User: The target is Hemerythrin-like domain-containing protein, from Pseudomonadota.
Target sequence: MKNDSNEVRQVAAVQAQHTTEQHTTQPQNTAQAPRVDMYGGIHKALRALMADTLLAVGRMDAEDDLELAQVTERVLALLDSCASHLKHENEFVHAAIEARAPGASERIAHEHDEHEKHIASLADAVVALRGCAAEQRAMSALELYRALSLFIAENYQHMHIEETAHNAVLWARYTDAELMEIHDRLVASIPPAEMMEIARWMIPFMNPAERAGMLGGMKQQAPAPAFQAVLDTVRPHLTEREWVKLARALDLPAVAGLVA
Starting binder, a 90-residue minibinder: MKRFSRKDRKKAMKAMKALFEKLEKKAEKVKKKAEENGDSDEIKEELEKVEELLEEALGLFFRMFFIFQFGGGSSEAFEKFLKEIKKLAD

A model of the two together, with the target as the first chain:
Amino acid sequence: MKNDSNEVRQVAAVQAQHTTEQHTTQPQNTAQAPRVDMYGGIHKALRALMADTLLAVGRMDAEDDLELAQVTERVLALLDSCASHLKHENEFVHAAIEARAPGASERIAHEHDEHEKHIASLADAVVALRGCAAEQRAMSALELYRALSLFIAENYQHMHIEETAHNAVLWARYTDAELMEIHDRLVASIPPAEMMEIARWMIPFMNPAERAGMLGGMKQQAPAPAFQAVLDTVRPHLTEREWVKLARALDLPAVAGLVA
Amino acid sequence: MKRFSRKDRKKAMKAMKALFEKLEKKAEKVKKKAEENGDSDEIKEELEKVEELLEEALGLFFRMFFIFQFGGGSSEAFEKFLKEIKKLAD
Repeated sequence: MKNDSNEVRQVAAVQAQHTTEQHTTQPQNTAQAPRVDMYGGIHKALRALMADTLLAVGRMDAEDDLELAQVTERVLALLDSCASHLKHENEFVHAAIEARAPGASERIAHEHDEHEKHIASLADAVVALRGCAAEQRAMSALELYRALSLFIAENYQHMHIEETAHNAVLWARYTDAELMEIHDRLVASIPPAEMMEIARWMIPFMNPAERAGMLGGMKQQAPAPAFQAVLDTVRPHLTEREWVKLARALDLPAVAGLVA
Repeated sequence: MKRFSRKDRKKAMKAMKALFEKLEKKAEKVKKKAEENGDSDEIKEELEKVEELLEEALGLFFRMFFIFQFGGGSSEAFEKFLKEIKKLAD
């Protein structure tokens, strides 16, 4: 009961801190602690994944065939994640909004249609870059970078609207128990391979308290080999300082100092 | 009733433990073959298949963990999880 809700309250409190709309002036302020936020965690991770991928494209040596292949594959993986995210929101979250507030998700649904077209266009840009003559690679890579930059900017604005306007509708029309049930149906629909990909990029983009909370819960419940596999997945993506903080929080044996 | 019981959570984790133990044994057999026979293409393919199974098993674990820890603990998700573990163990 109480332990299961701590991370949700912690995430909601951090996000409420950024919105500054205090519970003193809103109708829900008279009733509730911070509400269940189905967007907050995944949107933070998607913002980070988008930014990280943009930096990779901008830093890429397009004349290096291996880098070109690896970086363009990262772009395609990002596009797949974005497409899946849109599908899950349409199927589970927008359906819930429309069930109790018809029309309230219409703008965002239209933006999802436009994002699908952008995803297809970016995939075409990757194909073009992979297939162009060597002397055209620098320009084609710049075109991909600029197109991806614009796509990210539109998605950041889009996610902000979901976190503010859509959450407001959900919180006005649904209890937290109902929102958790919607969350369960959404998560249960995700194939295991996709869930692993989400975890692979989501966990490293968390802050230290979030990682400690999640992995601490896993340590208590998971079989030792599964927990070790999680650590092996996460460790390469953390800085030394991030790893030391996590290891301390989890009471892991001191790893030979990576002082260097 | 759509929520995991405490008993259901223990059953789920016991099933995960059995699956990971089975996959660990499979990985050890492949590593032993590599030590005895060298790194053939067949051994590399066998290792890749074990790694794919481990990743799928970990994905099942993450999905169920998100439902236990952050969600409502759906009974339907629990039954789906057990069916998927059984399929992967076969």
Every structure and outcome discussed here is a model's estimate of the interface; none was measured in a lab. The first step joins two substitutions, E56L on helix 2 and K80I on helix 3. Is it correct to say that E56L/K80I outperforms the starting design in binding the target?

Model: Incorrect; performance is predicted to be on par. E56 rests on the target's P192, and L56 covers both P192 and A193. K80's side chain hydrogen-bonds to the backbone of the target's A188, while I80 has no steady contact. A greasy leucine suits the nonpolar P192 and A193, so a gain there may be offset by the lost hydrogen bond, though the pair can't be separated. The starting design remains the current lead.

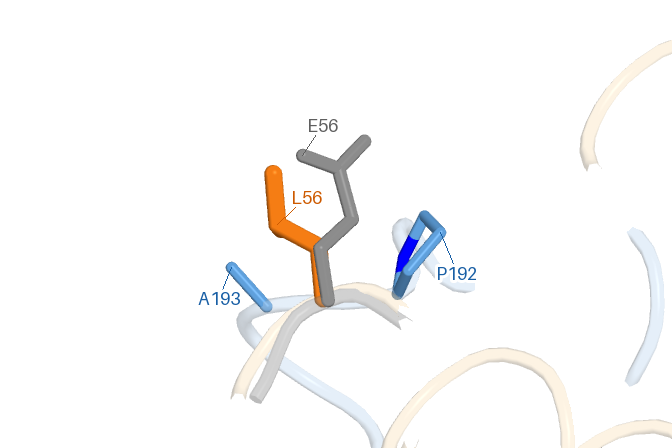
Close-up of E56L in the first step, old side chain gray and new one orange, with target residues P192 and A193 in blue. In every panel, a dashed line is a polar contact in that particular model; the description keeps to bonds found in a majority of the models.

User: What happens to affinity for the target when R6K/E56L/M64Y is introduced into the current lead?

Model: Predicted affinity rises. L56 again covers P192 and A193, where E56 touches only P192. On helix 1, K6 keeps the positive charge of R6, and neither has a steady target contact. On helix 2, M64 also lacks one, and Y64 just grazes the target's Q221. The gain comes even though G72 and S74 lose their backbone hydrogen bonds to the target's D184. Swapping a charge for a nonpolar side chain at 56 probably helps, but the step doesn't isolate it. All three substitutions carry forward in the new lead.

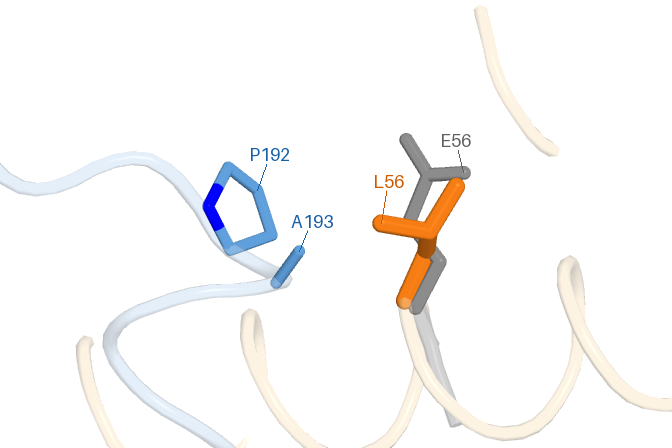
Close-up of E56L in the step that also holds R6K and M64Y, with target residues P192 and A193.

User: Next is F66M/F70M, with F66 on helix 2 and F70 in the loop after it. What is the net effect on binding when the current lead is altered this way?

Model: No net effect is predicted. F66 sits against the target's M195 and M214; M66 only skims them, along with H183 and V187. F70 leans on the target's R9, and M70 merely brushes M180. Contact thins at both positions, yet the ranking holds. Perhaps methionine, still nonpolar, is greasy enough here. The lead stays as it was, with both phenylalanines.

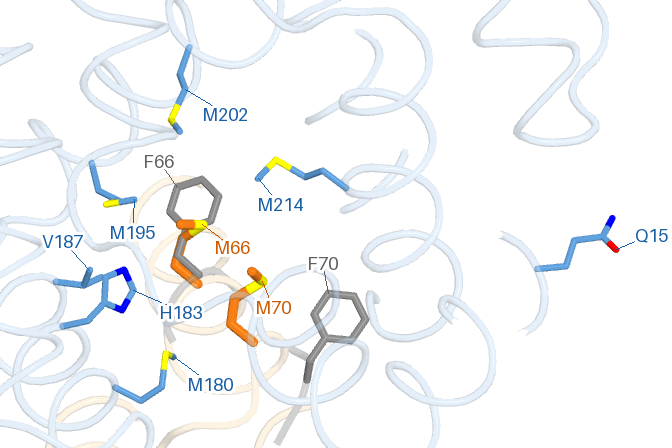
Close-up of F66M and F70M, with target residues Q15, M180, H183, V187, M195, M202 and M214.

User: Suppose F61L/I67H, both on helix 2, were present. Would the current lead become a poorer binder of the target?

Model: No, a better one, according to the prediction. I67 packs against the target's D184, V187 and A188. H67 keeps all three and adds a side-chain hydrogen bond to D184. At 61, phenylalanine touches M218, A222 and V230, while leucine settles on A222 and A226. Nearby, F65 gains Q221 and A222 but gives up G217. A polar side chain facing an acid is a likely source of the gain, though F61L may share in it. Both substitutions join the lead.

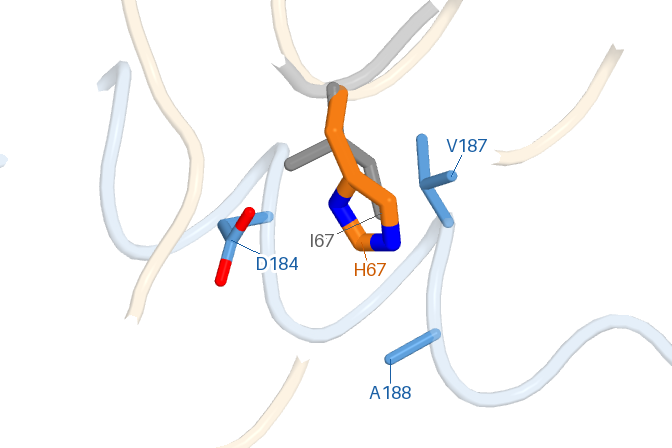
Close-up of I67H, with target residues D184, V187 and A188.

User: Now K17E on helix 1, F70I in the loop and E84G on helix 3. Is it correct to say that K17E/F70I/E84G outperforms the current lead?

Model: Incorrect; the two are predicted to be on par. E17 still rests on the target's P223, as K17 does. F70 now touches V36, D37, M180 and H183 in the lead, and I70 keeps V36 and H183. E84 only grazes P192, and G84 loses even that. Elsewhere, R63 gains a side-chain hydrogen bond to the backbone of A188, while L58, L61 and F65 each drop a contact. P223 is uncharged, which may be why reversing the charge at 17 costs little. Nothing carries forward.

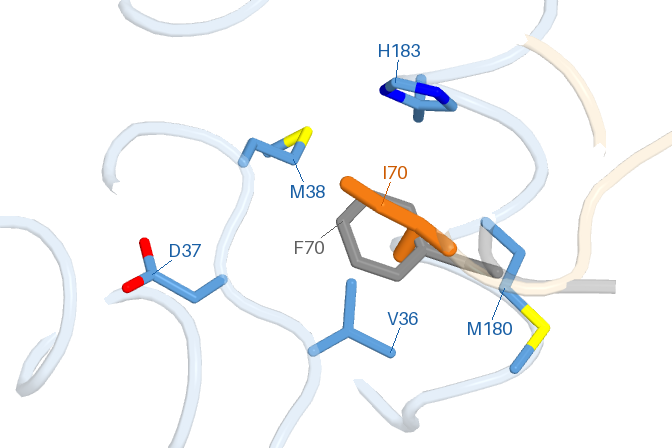
Close-up of F70I, with target residues V36, D37, M38, M180 and H183.

User: What happens to affinity when L60F/L61I is introduced on helix 2?

Model: Predicted affinity falls, and by a large margin. F60 stays on the target's P192, just as L60 does. L61 touches A222 and A226, and I61 keeps only A226. S74 also loses its backbone hydrogen bond to D184. These changes look too modest to explain so large a drop, and the step can't say which substitution matters more. The lead keeps both leucines.

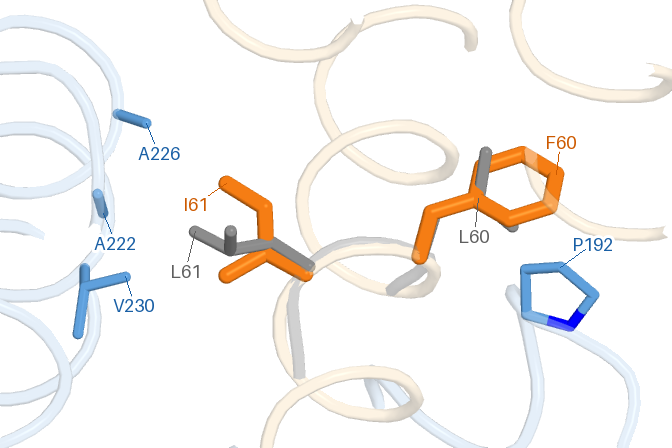
Close-up of L61I and L60F, with target residues P192, A222, A226 and V230.

User: Position 60 again, now with a neighbor near the end of helix 2: L60M/Q69V. What is the net effect on binding?

Model: A large net loss is predicted. M60 still sits on P192. Q69 lightly touches the target's H183, and V69 lightly touches Q221 instead. Away from the substitutions, R63 lets go of V187, and F70 lets go of V36 and M180. Those losses fit the direction of the result, but the contacts don't show which substitution brings them about. The lead is unchanged.

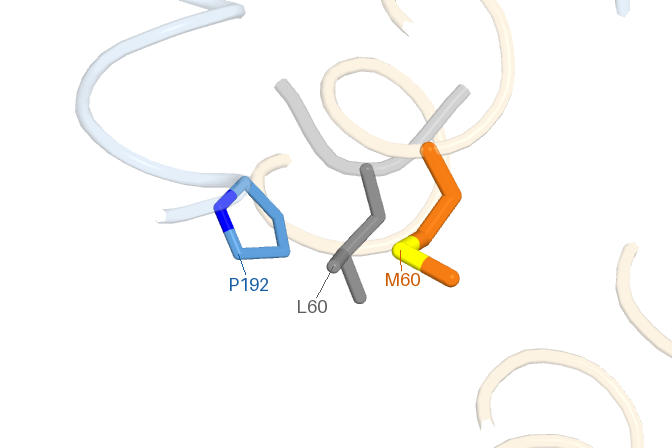
Close-up of L60M, with target residue P192.

User: Suppose K17W/F70I/G71F were present, bringing in two large aromatics. Would this binder become a poorer one?

Model: Yes, a far poorer one by prediction. W17 actually gains contact: it packs against the target's A222 and P223, and its side chain hydrogen-bonds to the backbone of Q221. F71 presses on H183, where G71 only grazes M180. I70, however, loses V36, D37, M180 and H183 and just skims M214. F70I also appears in the on-par step with K17E and E84G, so suspicion falls on W17 or F71, whose bulk may be hard to fit. The lead stands.

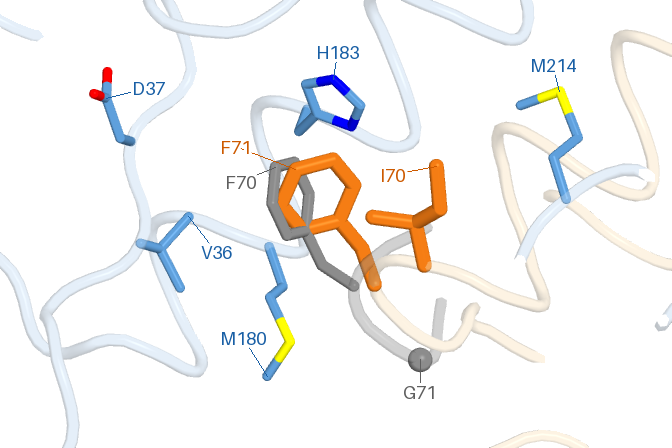
Close-up of F70I and G71F, with target residues V36, D37, M180, H183 and M214.

User: Is it correct to say that E24P/L58F, one substitution on helix 1 and one on helix 2, outperforms the current lead?

Model: Incorrect; it is predicted to underperform badly. E24 barely reaches the target's P225, and P24 has no steady contact. L58 packs against M196, A229 and V230; F58 loses V230. L56 also drops A193, H67 drops V187, and G73 loses its backbone hydrogen bond to D184. Proline tends to disrupt a helix, which may contribute, but F58 could be equally to blame. E24 and L58 stay in the lead.

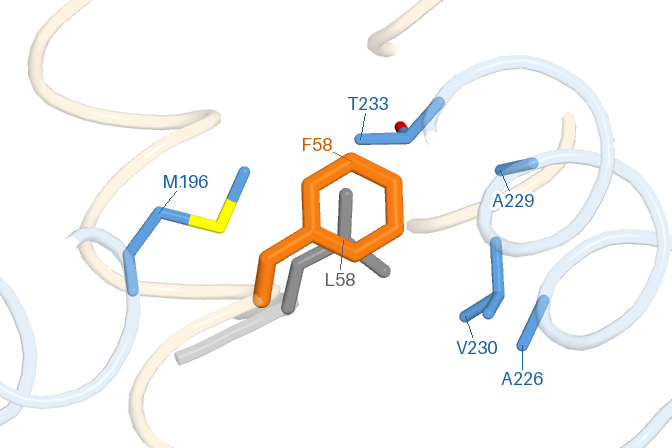
Close-up of L58F, with target residues M196, A226, A229, V230 and T233.

User: What happens to affinity when E24M/F66Y/H67N is introduced?

Model: Predicted affinity falls. M24 grazes P225 much as E24 does. F66 packs against the target's V187, M195, M202 and M214; Y66 keeps the first three and trades M214 for H183. N67 keeps the side-chain hydrogen bond to D184 but packs only on V187, losing its packing on D184 and A188. Tyrosine's added hydroxyl may sit poorly among those nonpolar residues, though the weaker packing at 67 could count as well. The lead doesn't change.

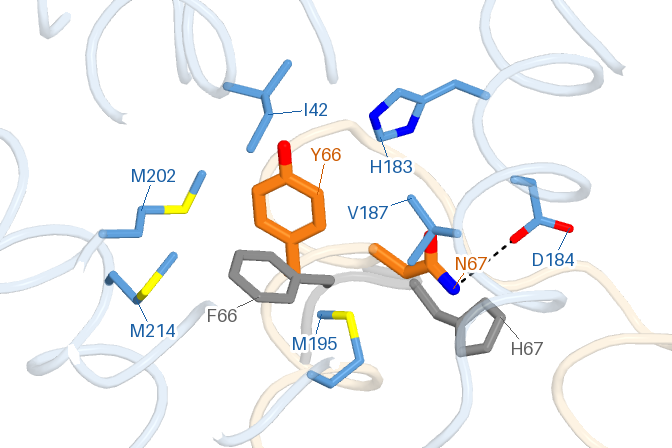
Close-up of F66Y and H67N, with target residues I42, H183, D184, V187, M195, M202 and M214.

User: F66Y returns, this time beside another helix 2 substitution: R63H/F66Y. What is the net effect on binding?

Model: A large net loss is predicted. R63 packs against V187 and M195, and its side chain hydrogen-bonds to the backbone of the target's I190. H63 keeps only M195. Y66 holds on to V187 alone, losing M195, M202 and M214. A polar group in a greasy pocket again offers a plausible reason, but R63H may share the cost. R63 and F66 remain.

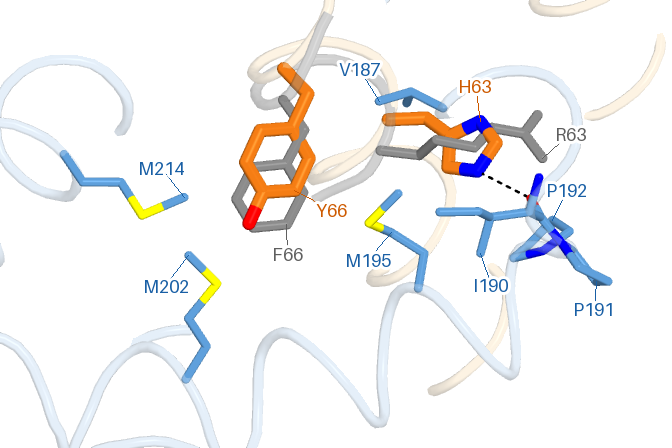
Close-up of R63H and F66Y, with target residues V187, I190, P191, P192, M195, M202 and M214.

User: Suppose Q69H/E84N were present. Would this binder become a poorer binder of the target?

Model: Yes, a poorer one, the model expects. H69 packs against M180 and makes a side-chain hydrogen bond to D184, where Q69 only grazes H183. N84 loses the faint touch on P192. Meanwhile F70 gives up V36, M180 and H183, and F68 picks up V36. The new hydrogen bond may not repay the loss of F70's nonpolar contacts. The lead holds.

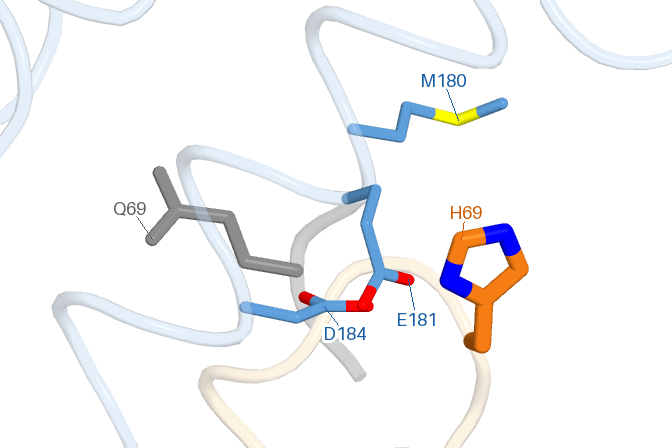
Close-up of Q69H, with the old binder laid onto the new pose and target residues M180, E181 and D184.

User: Is it correct to say that E24P/G71N outperforms the current lead?

Model: Incorrect; it is predicted to underperform. P24 loses the light touch on P225, though K17 and E21 now reach that residue. N71 packs against M180, which G71 only grazes. Against this, M13 loses Q221, H67 loses its hydrogen bond to D184, and F70 loses M180. A proline within helix 1 is again a reasonable suspect, but N71 can't be cleared. Neither is kept.

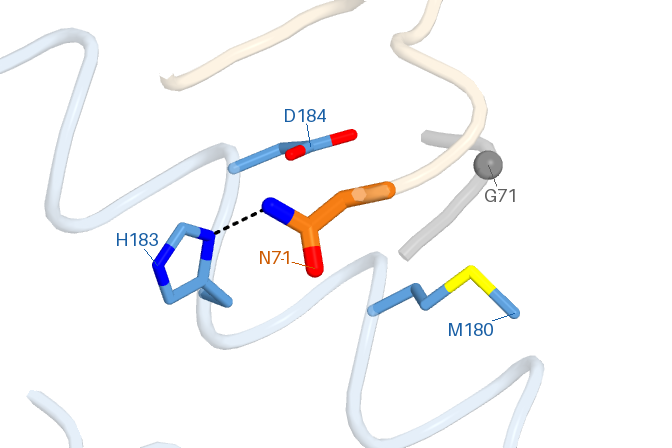
Close-up of G71N, with target residues M180, H183 and D184.

User: What happens to affinity when E55M/F62V/E84I is introduced?

Model: Predicted affinity falls steeply. E55, on helix 2, packs on M196 and forms a salt bridge with the target's R200, despite the like-charged E197 nearby; M55 only grazes M196. F62 reaches M196, A199, I203, M218 and V230, while V62 touches just M195 and A199. I84 has no steady contact. Valine is much smaller than phenylalanine and probably leaves this nonpolar pocket underfilled, though the lost salt bridge isn't ruled out. The lead keeps all three original residues.

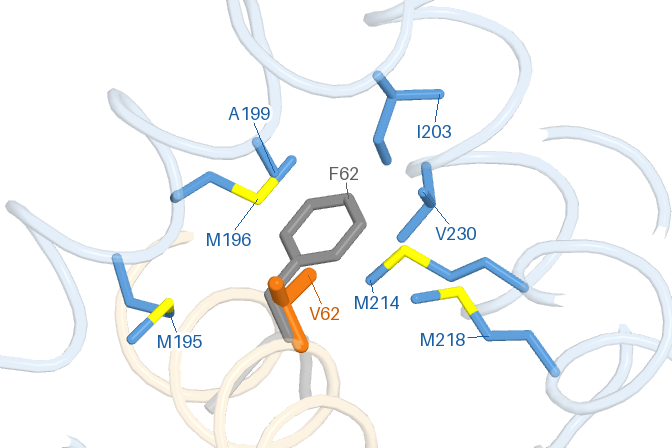
Close-up of F62V, with target residues M195, M196, A199, I203, M214, M218 and V230.

User: And R63S/F70L: what is the net effect on binding?

Model: No net effect is predicted. S63 keeps M195 but loses V187 and the hydrogen bond to the backbone of I190. L70 holds V36 and H183, and exchanges D37 and M180 for M38. K80 also begins packing on A188. Leucine is nonpolar like phenylalanine, which may be what position 70 needs. The contacts don't explain why losing R63 costs so little. The lead stays put.

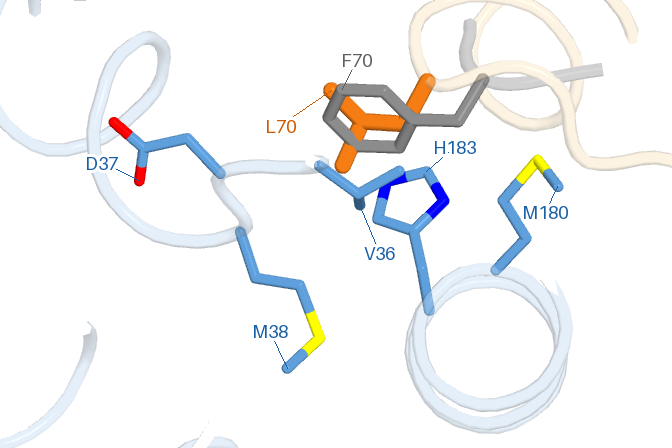
Close-up of F70L, with target residues V36, D37, M38, M180 and H183.

User: Suppose three helix 2 leucines changed at once, as L56I/L60H/L61T. Would this binder become a poorer one?

Model: Yes, a poorer one, by prediction. I56 only grazes P192 and loses A193. H60 still packs on P192. T61 lightly touches V230 in place of A222 and A226. F70 also lets go of V36, M180 and H183, while F20 gains A229. Putting polar histidine and threonine against a nonpolar surface probably hurts, but the three can't be told apart. All three leucines remain.

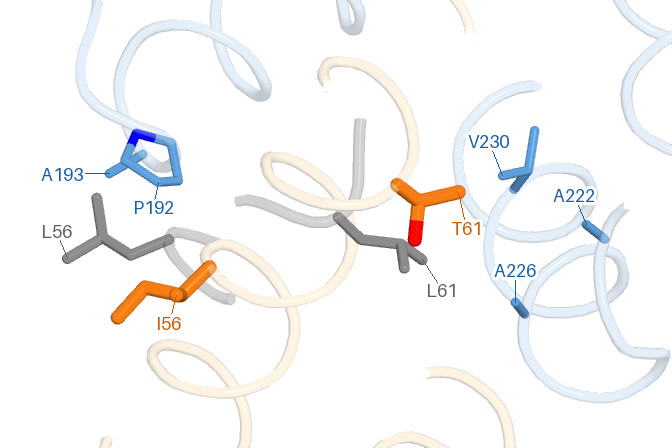
Close-up of L61T and L56I, with target residues P192, A193, A222, A226 and V230.

User: Is it correct to say that F20E/F66W/S74H, spread over helix 1, helix 2 and the loop, outperforms the current lead?

Model: Incorrect; it is predicted to fall far short. E20 keeps P225 but loses A226. W66 touches more of the target than F66 does, adding I42, H183, I190 and I198, yet it loses M214. H74 has no steady contact, whereas S74 hydrogen-bonds to D184 through both backbone and side chain. H67 drops V187 and A188 as well. A charged glutamate beside nonpolar P225 and A226 is one likely cost among several. The lead is unchanged.

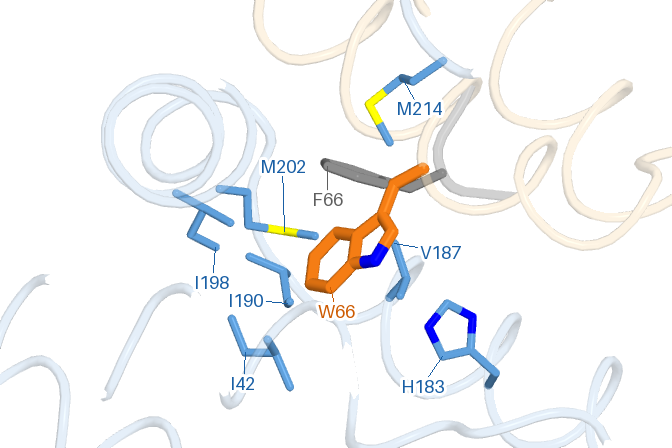
Close-up of F66W, with target residues I42, H183, V187, I190, I198, M202 and M214.

User: Which design is best overall, then?

Model: The one that carries R6K/E56L/M64Y and F61L/I67H. It is predicted to bind far better than the starting design, and its modelled interface is confident.
Best design: MKRFSKKDRKKAMKAMKALFEKLEKKAEKVKKKAEENGDSDEIKEELEKVEELLELALGLLFRYFFHFQFGGGSSEAFEKFLKEIKKLAD

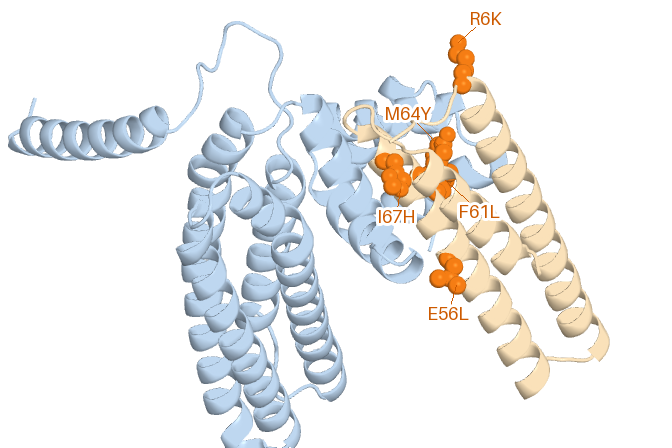
The whole final complex, target pale blue and binder pale orange, with the side chains that differ from the start as orange spheres.

User: What does this target want from a binder?

Model: The predictions favor a mostly nonpolar helix 2 with a few well-placed polar groups. Leucine looks best at 56, 58, 60 and 61, facing P192, A193, M196 and the A222 to V230 stretch. Every replacement of L60 comes in a losing step, although contact with P192 survives each time, so the reason stays open. F62 and F66 fill the methionine-rich pockets. Methionine at 66 is on par in an earlier lead, but tyrosine and tryptophan appear only in losing steps.

Polar groups pay where they have a partner. H67 pairs with D184 while still packing on its neighbors, and E55 faces R200. The loop's G73 and S74 also hold D184. R63 seems less critical, since serine there comes out on par in company with F70L.

Some positions are forgiving. Position 70 accepts isoleucine, leucine or methionine in on-par steps, so a nonpolar side chain seems to be enough. K17 tolerates glutamate, while tryptophan there appears only in a losing trio.

The predictions advise against proline at 24, polar or undersized side chains in the nonpolar pockets, and replacing G71, though most of these were tried only in combination. They also warn against counting contacts: W17 and W66 both touch more of the target, in designs predicted to bind far worse.